Student: The target is a DUF6292 domain-containing protein from Pseudonocardiaceae: MRPLALALQSYVHAVADAVGVPHDATMCEVTDTATAYLALSRRHPERPEQDLMLLWSEGQGWSVAVETAPTATPVLIARLGGDPVPPPHTVARFVTDAIAHPGARRLVALPRPVDRPGLIERMERCSSPR

The starting minibinder is: MSAKEERERAKEIVKESFEGGRMTDEKIDELFEKLSDEQVRLLLEALLRMLREGASKDEMQITIFKTFHKWVLR

A model of the two together, with the target as the first chain:
Amino acid sequence: MRPLALALQSYVHAVADAVGVPHDATMCEVTDTATAYLALSRRHPERPEQDLMLLWSEGQGWSVAVETAPTATPVLIARLGGDPVPPPHTVARFVTDAIAHPGARRLVALPRPVDRPGLIERMERCSSPR
Amino acid sequence: MSAKEERERAKEIVKESFEGGRMTDEKIDELFEKLSDEQVRLLLEALLRMLREGASKDEMQITIFKTFHKWVLR
């Protein structure tokens, strides 16, 4: 059993609730790296044909990206930075801001490194029912 | 490369990308059963291009998640 995998899944589902993404439109995995994907239903007003996605990785934190062609590598359009595990409502604001400023590109410094026990603790804190 | 060989090669790359995770070989086989030969060919082409370009494991996993969501789970 991988405690980080369970913590990540719960946290990603809490973020999905905050951004309005069904849980079955999320995927996450923990290997020697940790990643998550959430399929956003919202579109840039200027490029409505391009799929938007919300991404998380252990080293990069939260990002919004766009797919420009089928099976193409997603292109990052914004990175949240700062805390790698912010509250879900912070991620929801980030997504809204990224979509509201189409054509703007905002890449900030990578988030502070946090070891896996610290990630688990923060993820569990964000996922607890209130 | 035949359709069968393309399918086996693509599955091999995906299984390697998720080695050690909760995405099992059996789950990956199940997902691939839902792809057409053309979808497999397109996915394999993208995966091979990413490997040639030195894509990280994170980038490989994300592309695979996106593709399965789009073609299998949606």

Tutor: All structures and effects here are computed, and none is confirmed by experiment.

Student: What does the replacement D58T do in the binder's fourth helix?

Tutor: It is predicted to be neutral. Asp58 hydrogen-bonds to target Thr33 and rests against target Thr35, whereas threonine only grazes them, so that bond seems dispensable. The starting design remains the reference.

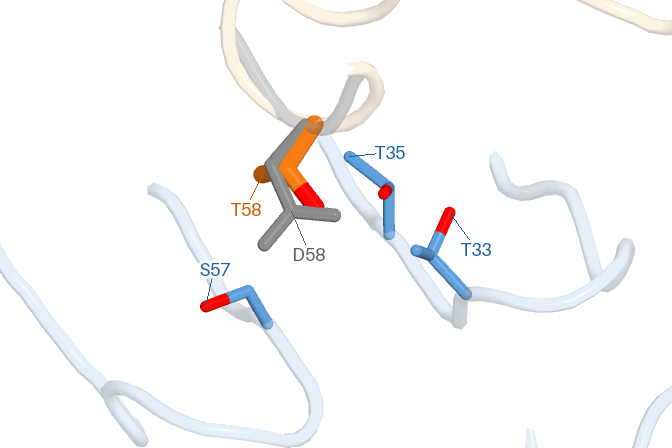
D58T beside target Thr33, Thr35 and Ser57, with the old side chain gray, the new one orange and target residues blue. Here and below, any dashes link polar atoms that lie close in one sampled model; the text goes by what most predictions agree on, which may be fewer bonds.

Student: And K57Q with Q61S, in the same helix?

Tutor: The pair is predicted to be harmless, but is not kept. Gln57 gives up the salt bridge to target Asp32, and Ser61 loses the hydrogen bonds to target Thr31 and Thr35. New bonds may compensate, including one from binder Asp58 to target Thr35.

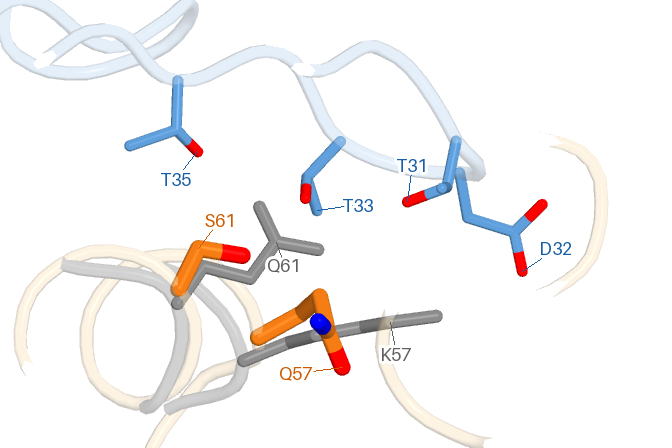
K57Q and Q61S with target Thr31, Asp32, Thr33 and Thr35.

Student: What about E19I and R22E, in the loop after the first helix?

Tutor: Predicted affinity hardly moves, so the reference stands. Ile19 only brushes target Thr31, as glutamate does. Glu22 meets target Met1 and retains the hydrogen bond to target Glu29, which uses backbone and so can survive a charge reversal.

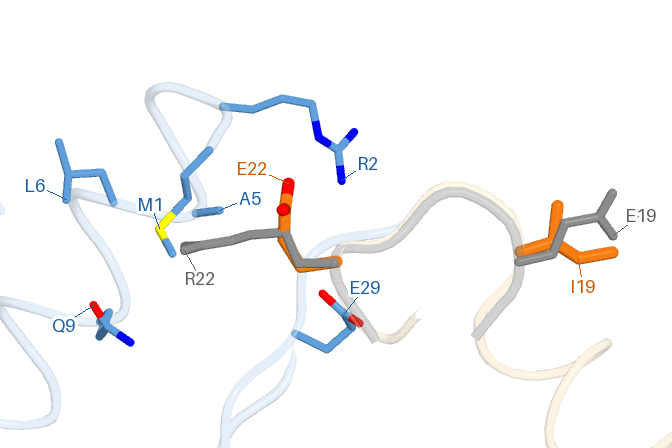
R22E and E19I, with target Met1, Arg2, Gln9 and Glu29.

Student: Does E19H change anything?

Tutor: It is predicted to be neutral and is set aside. Histidine also just skims target Thr31, suggesting that this side chain contributes little.

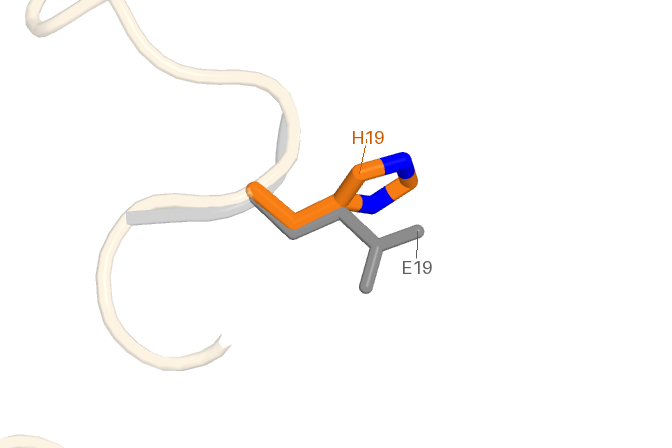
E19H, with no target residue near enough to draw.

Student: The next step combines E19Q with T67G in the fourth helix.

Tutor: That gives a predicted loss and is dropped. Gln19 stays peripheral. Thr67 lightly touches target Thr71, while glycine only grazes target Pro70, and binder Lys66 loses its salt bridge to target Glu67. Glycine is the likelier cause, since it removes a side chain and tends to destabilize helices.

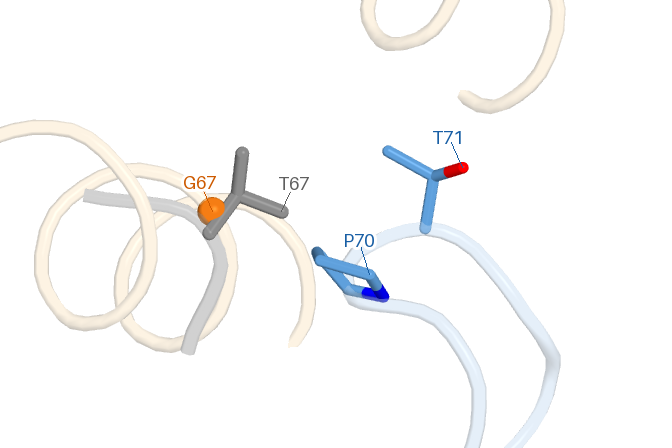
T67G near target Pro70 and Thr71.

Student: How do E6R, M23Y and T67F fare?

Tutor: This design is far less likely to bind, by the model, and is discarded. Glu6, in the first helix, has no lasting target contact, loop residue Met23 makes a backbone hydrogen bond to target Glu29, and Thr67 borders target Thr71. The new complex cannot be placed reliably. Either aromatic ring might crowd its surroundings, but no contacts can confirm that.

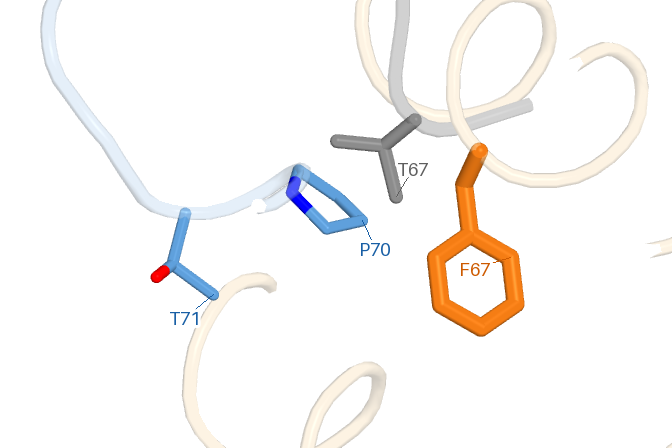
T67F with target Pro70 and Thr71.

Student: And G21H in the loop, together with D58N?

Tutor: They bring a large predicted loss and are rejected. The binder shifts, and although Asn58 hydrogen-bonds to target Thr31, Thr33 and Thr35, binder Phe18, Arg22 and Met23 all lose their hold on target Glu29. Perhaps the loop needs glycine's small size or flexibility to lie against that strand, though the replacements are not separated.

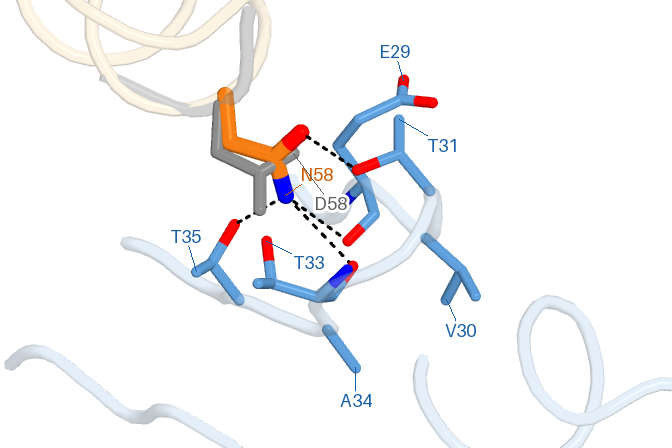
D58N, with the old binder laid onto the new pose, near target Glu29, Thr31, Thr33 and Thr35.

Student: What happens with E19K and T63L?

Tutor: They are expected to enhance affinity, and this design becomes the reference. Lys19 still only brushes target Thr31. In the fourth helix, Thr63 hardly reaches target Thr71, but the longer leucine settles against it, plausibly covering its nonpolar surface. Binder Arg74 also gains a salt bridge to target Asp51, though that appears in neutral steps too.

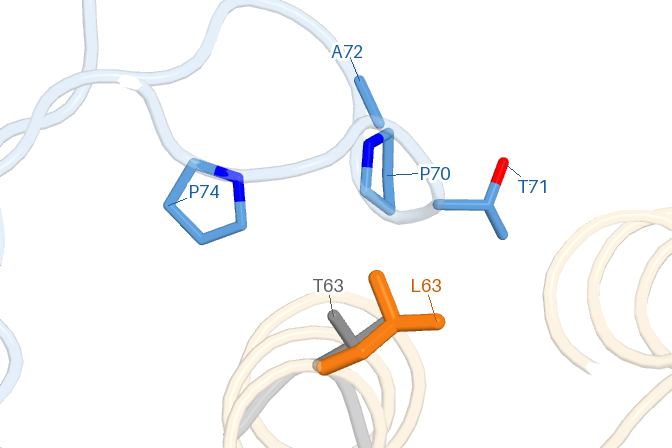
T63L beside target Pro70, Thr71, Ala72 and Pro74.

Student: What about K66Q, further along that helix?

Tutor: It is predicted to be harmless, and Lys66 stays for now. Glutamine loses the salt bridge to target Glu67 and the contact with target Pro74. It still lies against target Tyr37, Met53 and Glu67 and hydrogen-bonds to the backbone of target Ala72, so reach and hydrogen bonding may matter more than charge.

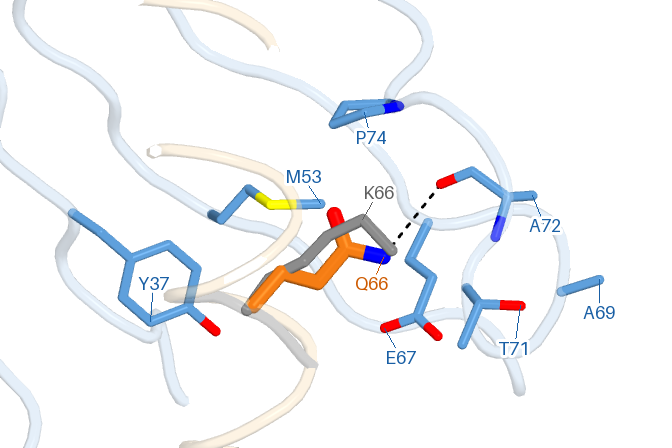
K66Q among target Tyr37, Met53, Glu67, Ala72 and Pro74.

Student: And I28V in the second helix?

Tutor: The model predicts neither gain nor loss, and the reference holds. Neither side chain stays in contact with the target.

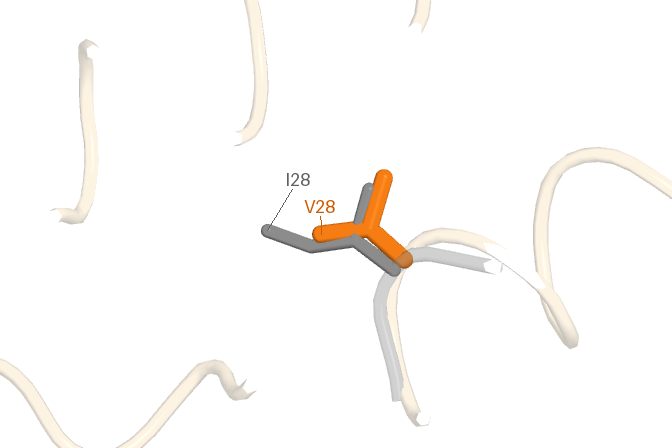
I28V, with no target residue close enough to show.

Student: Suppose K19E restores the original glutamate.

Tutor: That is predicted to be neutral, so Lys19 remains. Either charge merely skims target Thr31. Because Leu63 is still present, this step points to T63L as the source of the earlier predicted gain.

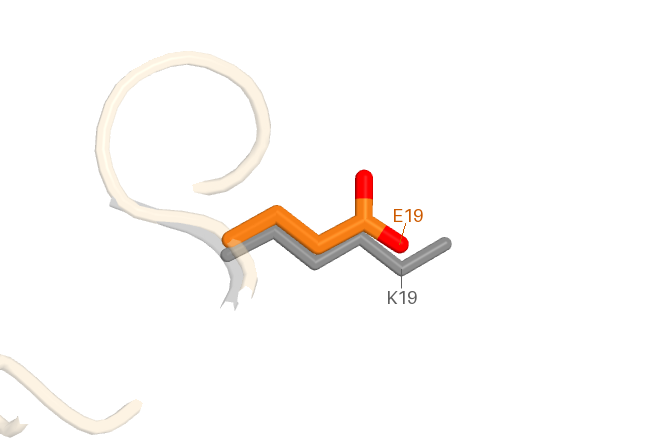
K19E, with no target residue within drawing range.

Student: What do F65G and K70Y do in the fourth helix?

Tutor: They are expected to reduce affinity and are dropped. The Phe65 ring spreads over target Met27, Cys28, Glu29, Thr35 and Tyr37, and glycine leaves only a faint touch on target Met27. Tyr70 lies against target Glu67 and Pro70 but cannot form lysine's salt bridges to target Asp51 and Glu67. Either change could be responsible.

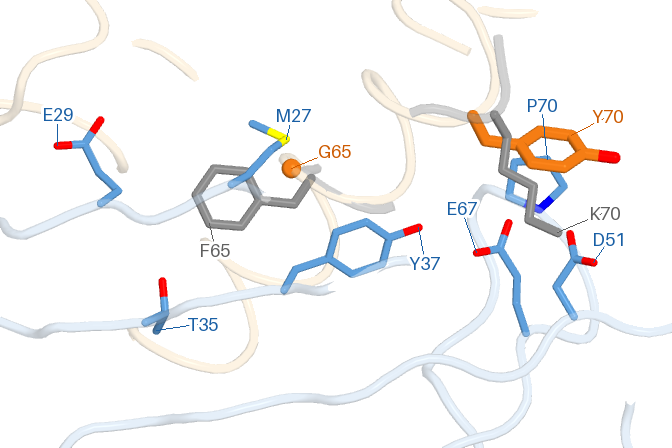
K70Y and F65G with target Met27, Glu29, Tyr37, Asp51, Glu67 and Pro70.

Student: How about T67V?

Tutor: It gives a predicted gain and becomes the reference. Valine swaps threonine's hydroxyl for a methyl group, and a glancing touch on target Thr71 becomes close contact. Binder Gln61 also nestles against target Thr35. Given the designs with glycine and phenylalanine here, a compact nonpolar side chain seems the best fit.

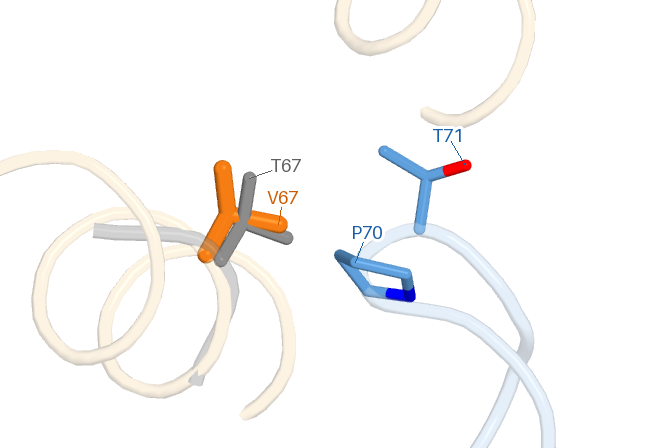
T67V next to target Pro70 and Thr71.

Student: Next are L43M in the third helix, with K57A and I62V in the fourth.

Tutor: Together they are predicted to be deleterious, and none is kept. Met43, like leucine, only grazes target Thr71. Ala57 loses the salt bridge to target Asp32, and the smaller Val62 still meets target Leu55. That bridge is also absent in the harmless design with Gln57, so looser packing may matter more: binder Val67 slips off target Thr71, and binder Lys66 off target Pro74.

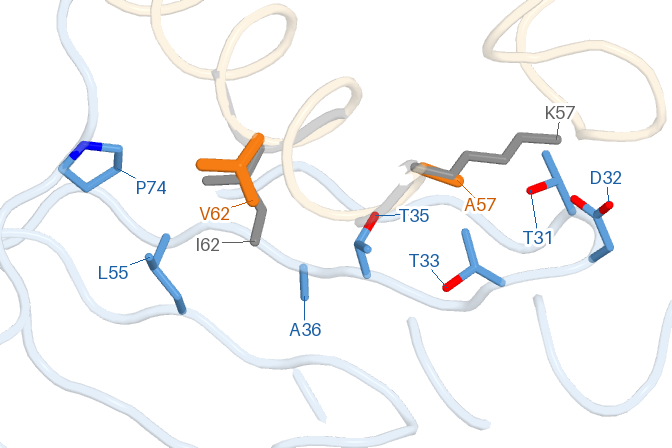
K57A and I62V with target Asp32, Thr33, Thr35 and Leu55.

Student: And F18I, L42G and H69L?

Tutor: The design is less likely to bind, by the model, so the reference stands. In the first helix, Ile18 loses phenylalanine's contact with target Glu29. Gly42 remains marginal to the interface but may weaken the third helix. In the fourth, Leu69 keeps target Ala25 and Tyr37, trading target Ala39 for Thr26 and Met27. Binder Val67 again leaves target Thr71, but no single replacement can be blamed.

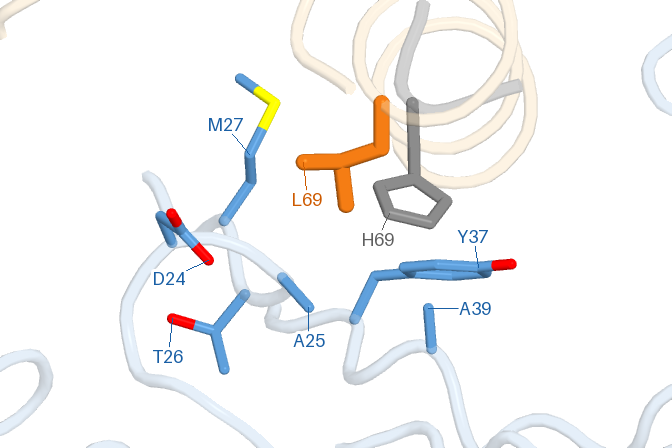
H69L near target Ala25, Thr26, Met27, Tyr37 and Ala39.

Student: What about Q61T with H69W?

Tutor: They are predicted to be neutral and are not adopted. Thr61 stays against target Thr35 but forfeits glutamine's hydrogen bonds. Trp69 preserves histidine's contacts with target Ala25, Tyr37 and Ala39 and adds target Met27. There appears to be room for a larger ring, though its effect could be offset by Thr61.

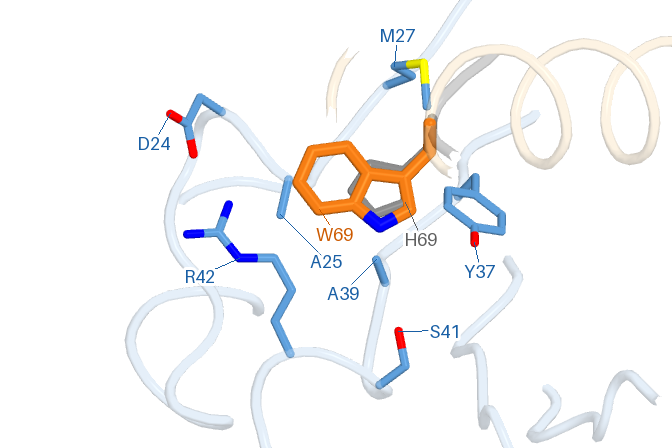
H69W beside target Ala25, Met27, Tyr37 and Ala39.

Student: How do K57Y and F65V turn out?

Tutor: They are predicted to be very harmful and are rejected. Tyr57 keeps target Thr33 but loses target Asp32. Val65 still reaches target Met27 and Tyr37, but not Cys28, Glu29 or Thr35. Both designs that shrink Phe65 fare worse, which suggests the ring matters, although each has another replacement.

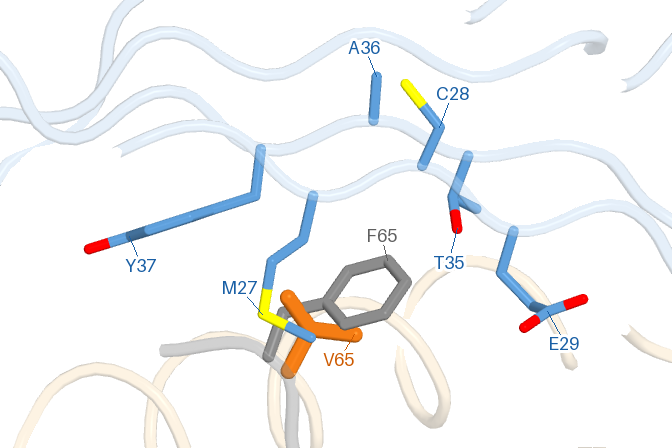
F65V with target Met27, Cys28, Glu29, Thr35 and Tyr37.

Student: And R22E, L31R and K66Q together?

Tutor: The combination is predicted to be beneficial and becomes the reference. Glu22 trades arginine's hydrogen bond to target Gln9 for contact with target Met1, while binder Gly20 gains a backbone hydrogen bond to target Arg2. Arg31, in the second helix, just reaches target Met27, which leucine does not. Gln66 loses the salt bridge but keeps hydrogen bonds to the backbone of target Ala69, Pro70 and Ala72. K66Q alone and R22E with E19I are neutral in earlier steps, and L31R is never tried alone, so the credit cannot be assigned.

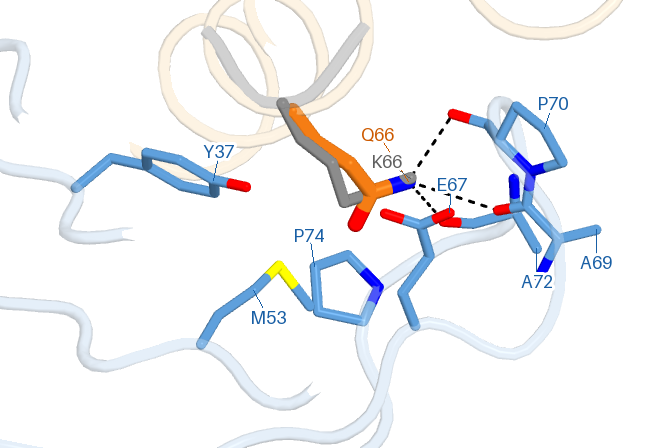
K66Q among target Met53, Glu67, Ala69, Pro70 and Ala72.

Student: Which design is best overall?

Tutor: This last one, with E19K, R22E, L31R, T63L, K66Q and T67V. It has a confidently modelled interface and a large predicted gain over the start: MSAKEERERAKEIVKESFKGGEMTDEKIDERFEKLSDEQVRLLLEALLRMLREGASKDEMQILIFQVFHKWVLR

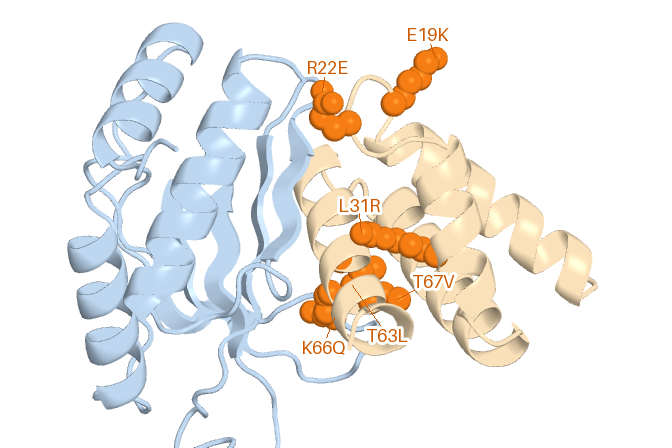
The final complex, target pale blue and binder pale orange, with side chains that differ from the start as orange spheres.

Student: What does this target want from a binder?

Tutor: The predictions favor a fourth helix lying across the target's strands, with a broad ring at binder position 65 over target Met27, Glu29 and Tyr37. The clearest predicted gains come from nonpolar side chains against target Thr71, namely binder Leu63 and Val67. The best design also keeps binder Ile62 on target Leu55, binder Lys70 between target Asp51 and Glu67, and binder Phe18 and the backbone at 22 and 23 against target Glu29.

Binder position 66 accepts lysine or glutamine, both long hydrogen-bond donors, and 69 accepts histidine or tryptophan. Position 19 is permissive, and the polar contacts at 57, 58 and 61 seem replaceable. The predictions discourage shrinking Phe65, putting glycine in the helices, and adding bulky rings at 21, 23 or 67, though these warnings all rest on steps with several replacements.